Mutating a minibinder against EthD

A lone lysine offered a positive charge from one of the helices in the binding site of EthD, the ethyl tert-butyl ether degradation protein from Actinomycetes. The rest of the site mixed nonpolar and polar side chains with exposed backbone. An 82-residue minibinder was mutated against this surface. All structures and changes in binding described here came from computation, and none from measurement.

Target sequence: MYRLTVLYPPPADPDHFREYYVNTHLPLAAKLPGLRAMRYSLDVRAAGGGDSPYFAIFEGDFDSQDAMIAALSSDEGKAVNADVANYATGGAQVIHYAPVAGT

Starting binder sequence: MTVKAREDATIDDLKRIVEDLLDDGETDFTLRIGRDQLSAKELNELQDYLYENYGVYLLPNYRGGDAYLEALIDEELYRKKR

The two are predicted to dock like this:
Amino acid sequence: MYRLTVLYPPPADPDHFREYYVNTHLPLAAKLPGLRAMRYSLDVRAAGGGDSPYFAIFEGDFDSQDAMIAALSSDEGKAVNADVANYATGGAQVIHYAPVAGT
Amino acid sequence: MTVKAREDATIDDLKRIVEDLLDDGETDFTLRIGRDQLSAKELNELQDYLYENYGVYLLPNYRGGDAYLEALIDEELYRKKR
């Protein structure tokens, strides 16, 4: 299993981000071929009560890194990437990894 | 490694940069370009070319005024093309 995680720093217009992301972007992301599961939060908090460096987080699970690459290079993946600029004015930081079970 | 492209680099310039890196055996690299340097159409053209010819996908990360395009190798396609 291979995980794609996107961290979104605070955007200029948080209300637009929340509305656009849920109503437009996530439906596009859900079409990614080989995406086994996805999760997100629009309520990301820093421990200790200070401002969070991230406004939102996305996680998507694939069977392998090659499956992730195939999904991202597909027509669906191109549409997802092209759409990021419509809401992510604070940027989008992408990390990817193979999770290891805690036990 | 990170390779910063000139602000006026075309998609043909970027193709050449990647091809030179691959010819040198380098598969662990990132291209740094301006965040708006390529239109969505231009980025798709670059991606299609690199993926079809080399099995290379450029994963975009947007930070500040820049896009960081991390090279990822589709091992099955890369072996077939090389």
């Amino acid at each position: 299993m291979y995980r794609l995680t996107v961290l979104y720093p605070p955007p200029a217009d948080p209300d637009h981000f929340r509305e656009y992301y849920v109503n437009t972007h996530l439906p596009l992301a859900a079409k990614l071929p080989g995406l086994r599961a996805m999760r997100y939060s629009l309520d990301v908090r820093a421990a200790g009560g200070g401002d969070s460096p991230y406004f939102a987080i996305f996680e998507g699970d694939f069977d392998s890194q090659d499956a992730m690459i195939a999904a991202l290079s597909s027509d669906e993946g191109k549409a997802v990437n092209a759409d990021v600029a419509n809401y992510a004015t604070g940027g989008a930081q992408v990390i990817h990894y193979a999770p290891v079970a805690g036990t | 490694m990170t390779v910063k492209a000139r602000e006026d680099a075309t998609i043909d310039d970027l193709k050449r940069i990647v091809e030179d890196l691959l010819d040198d055996g380098e598969t662990d690299f990132t291209l740094r370009i301006g965040r708006d340097q390529l239109s969505a159409k231009e980025l798709n053209e670059l991606q299609d070319y690199l993926y079809e010819n080399y099995g290379v996908y450029l994963l975009p990360n947007y930070r500040g005024g820049d896009a960081y395009l991390e090279a990822l190798i589709d091992e099955e396609l890369y072996r077939k093309k090389r």

The binder's second helix met that lysine, K78, through N44 and D48, and touched target S73 through Y51. Its third strand laid Y57, L59, P60, Y62 and R63 across the site, while its fourth brought E70 to target H96 and L72 to target I69. Each trial mutated the working design, meaning the best so far, and mutations were carried forward only if the variant ranked higher.

Trial 1 introduced L59R/D74N. Binder L59 rested against target V94, and loop residue D74 lay near the like charge of target D66. Predicted binding was greatly reduced. The variant could not be placed reliably on the target, so its contacts were unknown. Arginine may have been a poor match for a nonpolar contact, but the two mutations were not separated.

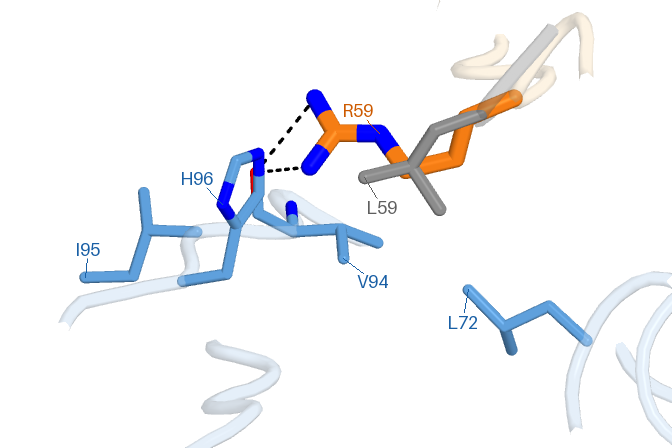
L59R beside target L72, V94, I95 and H96, with the old side chain in gray, the new one in orange and target residues in blue. These views use one predicted model apiece and draw its polar contacts as dashes; the discussion ignores those that don't recur across predictions.

In trial 2, N44Y replaced the second-helix asparagine that leaned on target K78. Predicted affinity fell sharply. No dependable model of the complex emerged, leaving only the inference that the large aromatic ring did not fit beside the lysine.

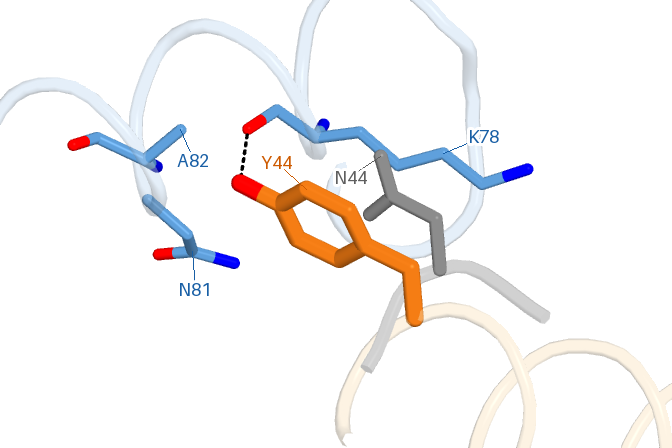
N44Y with target K78, N81 and A82.

Trial 3 tested Y57N/D74Y. The ring of binder Y57 covered target I69, L72 and S73, while binder D74 sat near target D66. The variant ranked far lower, and its binding geometry was uncertain. A small polar amide probably could not replace a ring on this largely nonpolar patch, although the new loop tyrosine may also have contributed.

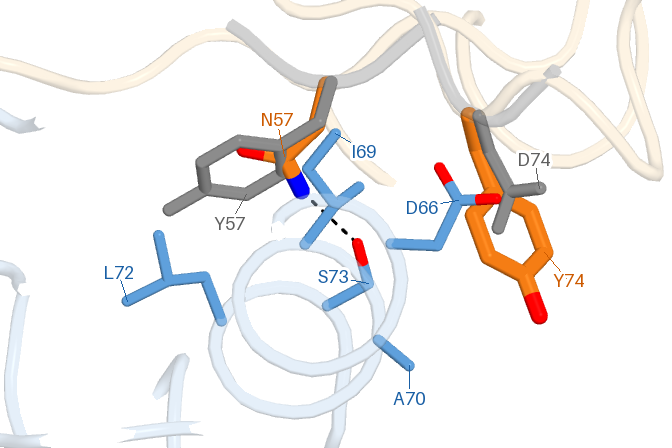
Y57N/D74Y with target D66, I69, A70, L72 and S73.

Trial 4 made the single mutation N61S in the third strand, where the asparagine only grazed target A92, Q93 and V94. Predicted binding was greatly improved, and N61S entered the working design. The serine nestled against target V94 and hydrogen-bonded to its backbone. The shorter side chain likely put its hydroxyl at a suitable distance from the target strand, where the longer amide had found no steady partner.

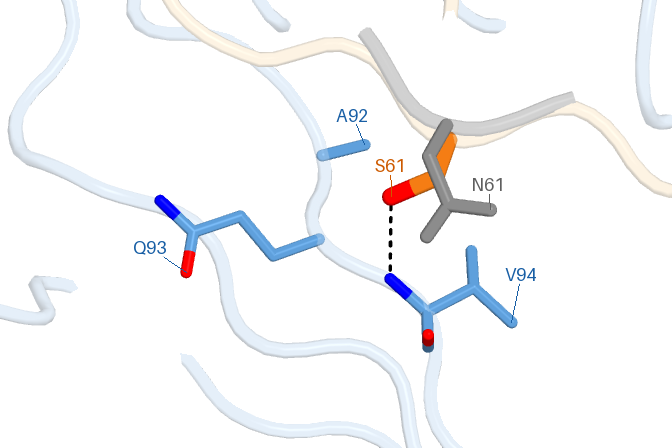
N61S with target A92, Q93 and V94.

Trial 5, D48Q/E70M, changed two acidic residues. Binder D48 formed a salt bridge with target K78, and binder E70 hydrogen-bonded to target H96. The pair was predicted to be strongly deleterious. Glutamine still hydrogen-bonded to the lysine, but methionine merely brushed target V94. Giving up the charge pairing, the bond to histidine, or both could explain the result.

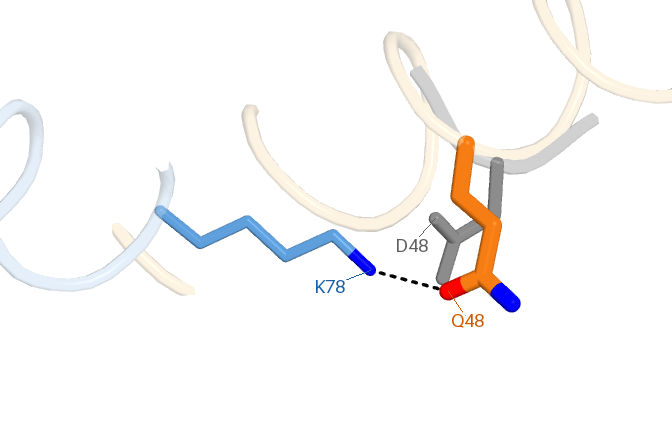
D48Q with target K78.

Trial 6 combined R35N/Y62F. From a binder loop, R35 hydrogen-bonded to the backbone of target A88 and T89. Binder Y62 hydrogen-bonded to target N81, lay against G91 and paired backbone to backbone with A92. Predicted affinity fell steeply. Phenylalanine kept the packing and backbone pairing but had no hydroxyl to offer target N81, and the short asparagine made no lasting contact. Either loss of hydrogen bonding may have been responsible.

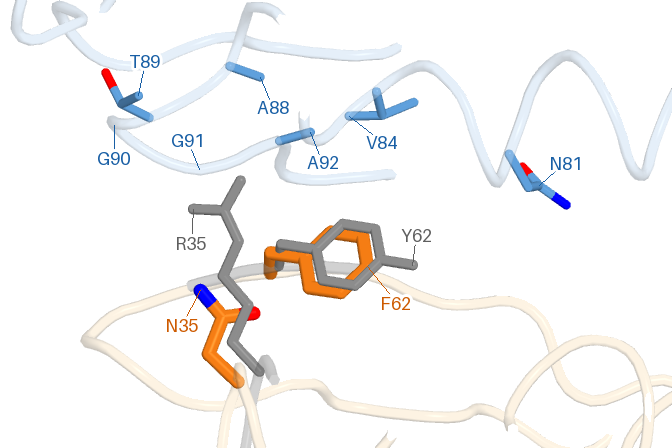
R35N/Y62F with target N81, V84, A88, T89, G90, G91 and A92.

In trial 7, D48P/Y57W altered the salt-bridge partner of target K78 and the ring over target I69, L72 and S73. The variant ranked far below the working design. Tryptophan covered the same patch, but proline only rested against the lysine. Binder N44 also lost target K78, binder Y62 its bond to target N81, and binder L72 a contact with target H96. Proline lacks both a charge and a backbone NH, so it may have distorted the helix as well as removing the salt bridge, though tryptophan's share was unknown.

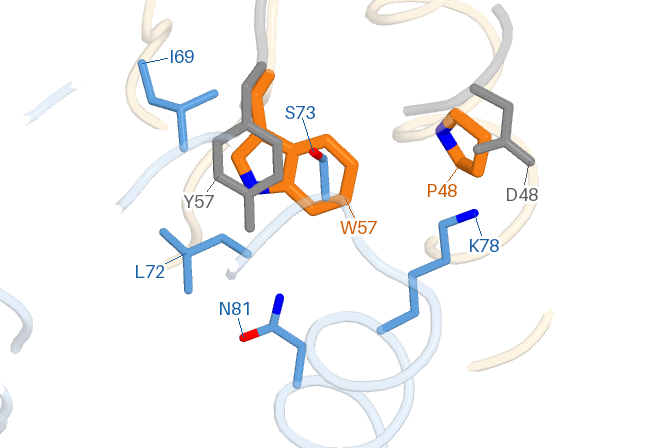
D48P/Y57W with target I69, L72, S73, K78 and N81.

Trial 8 placed A40P earlier in the same helix, where alanine had made faint contact with target A82. The mutation was predicted to be roughly neutral and was not kept. Proline settled against that target alanine with no evident benefit. It is often tolerated near the start of a helix, which may explain why it cost little here.

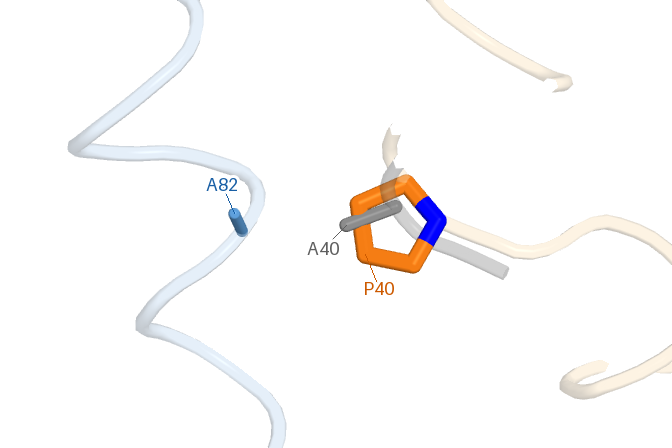
A40P with target A82.

Trial 9 tested E7S/N44T. Binder E7 was a loop residue without a steady target partner, whereas N44 touched target K78. Predicted binding was reduced. Serine remained unengaged and threonine still touched the lysine, but binder Y62 lost its hydrogen bond to target N81. Threonine branches close to the backbone and may have shifted the helix, although an effect of E7S could not be excluded.

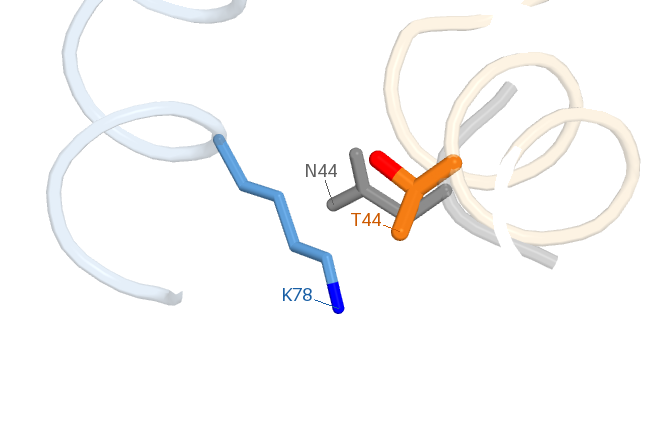
N44T with target K78.

Trial 10, Y62K, replaced the tyrosine that engaged target N81, G91 and A92. The variant ranked lower. Lysine retained only the backbone bond to target A92. Elsewhere, binder R35 lost its bond to target A88, and binder L72 parted from target H96. Backbone pairing alone seemed insufficient, suggesting that the ring and its hydroxyl helped seat the strand.

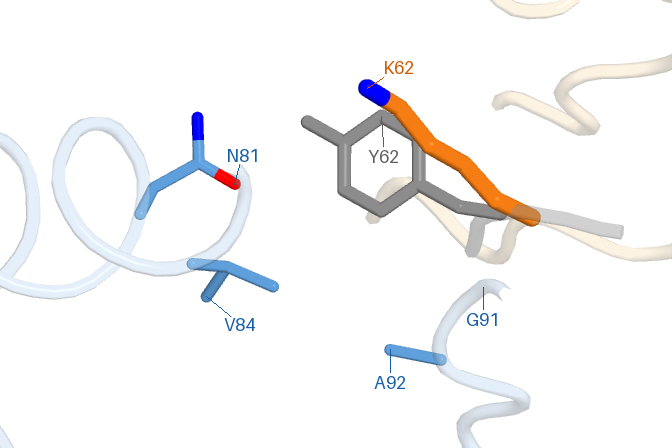
Y62K with target N81, V84, G91 and A92.

In trial 11, D48A changed only the aspartate paired with target K78. Predicted affinity fell. Alanine scarcely reached the lysine, and the bond from binder Y62 to target N81 disappeared as well. This isolated the value of the aspartate, whose salt bridge probably also helped keep nearby contacts aligned.

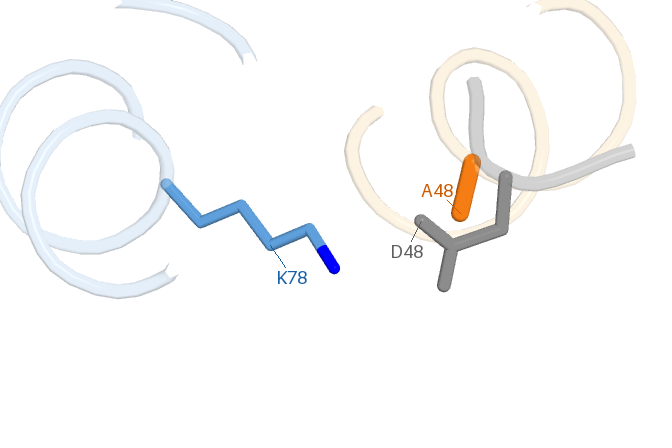
D48A with target K78.

Trial 12 introduced K41D/D74H. Binder K41, in the second helix, had no stable target contact, and binder D74 still faced target D66. The pair was predicted to be beneficial, and both mutations joined N61S in the working design. Histidine lay against target D66 and I69, and the backbones of binder E75 and E76 gained hydrogen bonds to that aspartate. In exchange, binder E76 brought its own negative charge near it, binder R35 lost its bond to target T89, and binder L72 left target H96. Replacing a repelling carboxylate plausibly let the loop settle closer. Binder D41 made no steady contact, but its charge reversal could have helped indirectly.

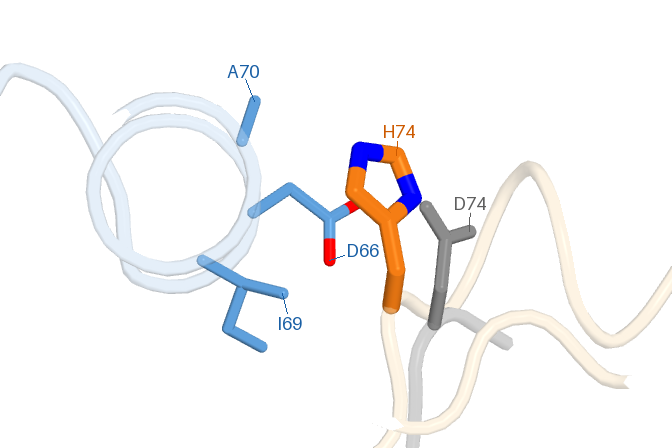
D74H with target D66, I69 and A70.

Trial 13, K15I/D48A, changed a first-helix lysine with no regular target partner, along with the aspartate bridging to target K78. The variant ranked below the new working design. Isoleucine found no partner, and alanine hardly touched the lysine. Binder R35, A40 and Y57 gained contacts with target T89, A82 and N81, respectively, but binder P60 and Y62 lost target N81, and Y62 also left target V84. The missing salt bridge was the likely cause, given the result for D48A alone.

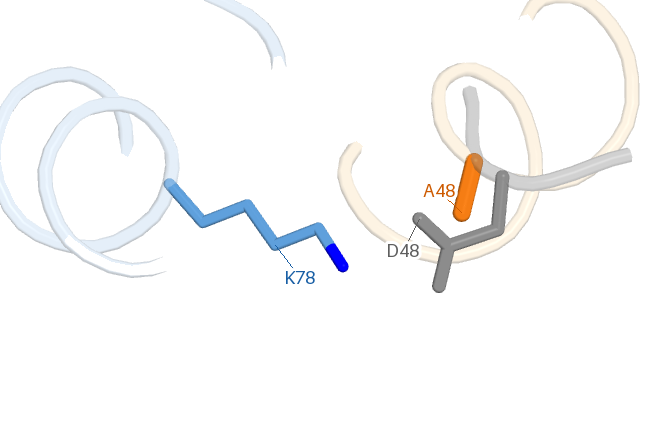
D48A with target K78.

Trial 14 combined A40P/D48A, at the binder positions that skimmed target A82 and paired with target K78. Predicted binding was reduced. Proline again met target A82 and binder R35 regained target T89, but the salt bridge was gone. Binder P60 and Y62 lost target N81, and binder S61 lost a bond it had been making to the backbone of target A92. The added packing apparently could not compensate.

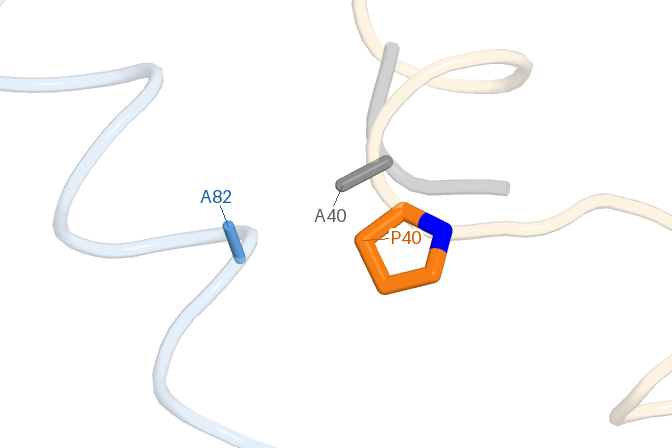
A40P with target A82.

Trial 15 tested L59V/H74Y. Binder L59 now spanned target V94 and H96, while binder H74 touched target D66 and I69. Predicted affinity fell a long way. Valine reached only target V94, whereas tyrosine kept the histidine's partners. Binder Y62 lost target V84 and binder E76 lost its backbone bond to target D66, although binder R35 and L72 regained target T89 and H96. Valine may have been too short, or tyrosine too bulky for the loop; the trial could not distinguish these.

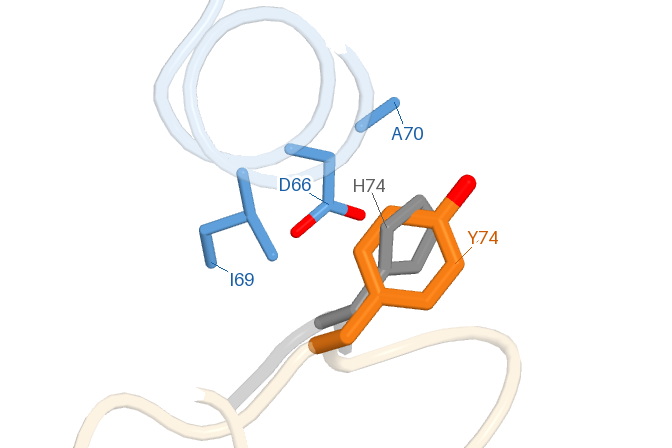
H74Y with target D66, I69 and A70.

In trial 16, N44T/L72I changed the binder residues resting on target K78 and I69, respectively. The combination was predicted to be highly deleterious. Threonine kept the lysine contact, isoleucine touched target Q65, I69 and H96, and binder R35 regained target T89. However, binder P60 and Y62 lost target N81, and Y62 also lost target V84. Either new side chain may have nudged the third strand out of place, outweighing the broader local packing.

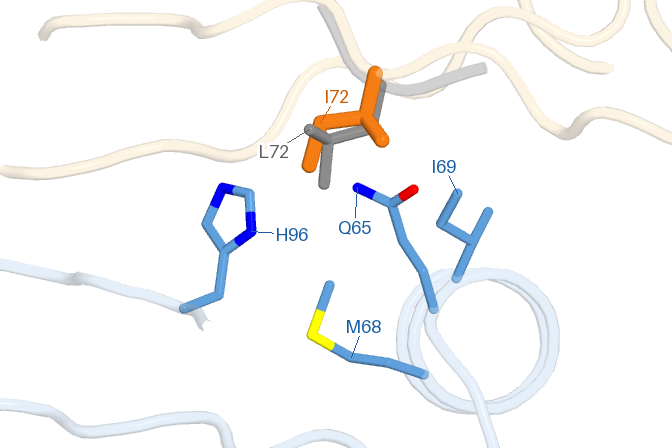
L72I with target Q65, M68, I69 and H96.

Trial 17, D48E/E70S, revisited the acids bonded to target K78 and H96. The variant ranked much lower. Glutamate preserved the salt bridge, but serine had no lasting contact. Binder P60 also left target N81, while binder R35 regained target T89. As in trial 5, losing the bond to histidine was a plausible cause, though the longer acid at position 48 might also have disturbed the fit.

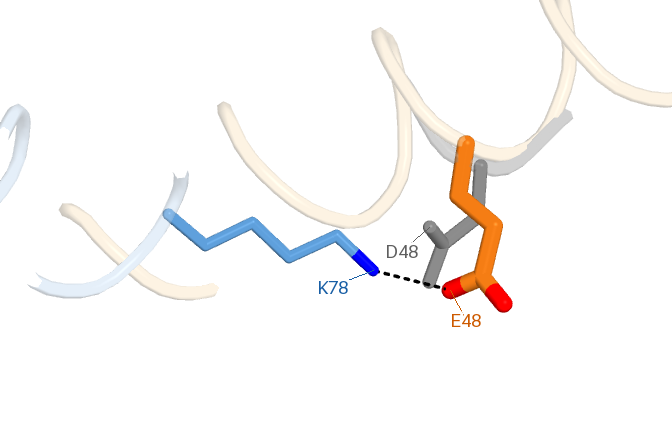
D48E with target K78.

Trial 18 introduced A5V/Y54H, in a binder loop and the second helix, where neither original residue steadily touched the target. Predicted affinity rose, and both mutations were kept. Neither new residue formed a stable contact, so the contacts did not explain the gain.

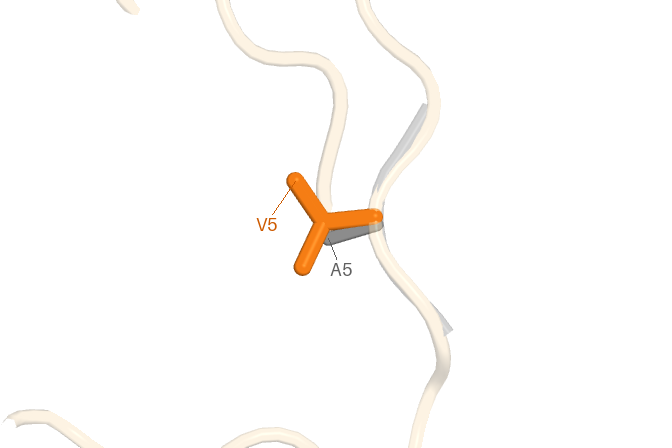
A5V, with no target residue near enough to be drawn.

The best design overall carried A5V/K41D/Y54H/N61S/D74H. It ranked far higher than the starting binder, and its interface was modelled with confidence.

Final binder sequence: MTVKVREDATIDDLKRIVEDLLDDGETDFTLRIGRDQLSADELNELQDYLYENHGVYLLPSYRGGDAYLEALIHEELYRKKR

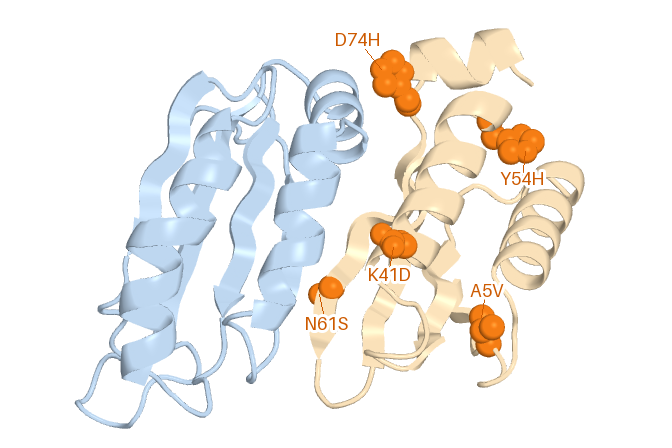
The whole final complex, with the target in pale blue, the binder in pale orange and side chains that differ from the start as orange spheres.

Against EthD, the predictions favored a binder strand fitted closely to the target backbone. Serine at binder position 61, hydrogen-bonded to target A92 and V94, gave the clearest single gain. Single mutations also supported tyrosine at 62 for target N81, and aspartate at 48 and asparagine at 44 for target K78. Evidence from paired mutations was less direct. It favored arginine at 35 for the target loop backbone, tyrosine at 57 and leucines at 59 and 72 for the nonpolar patches, glutamate at 70 for target H96, and histidine at 74 beside target D66. Binder V5, D41 and H54 accompanied predicted gains without a clear role at the interface.

The predictions argued against removing the charge at binder position 48, putting a bulky ring at 44 or substituting lysine at 62. More tentatively, they disfavored an acid at 74, a proline in the middle of the second helix, threonine at 44, and a charged or shorter side chain at 59. Extra packing was not favored when it came at the expense of the polar bonds to target K78, N81 or H96.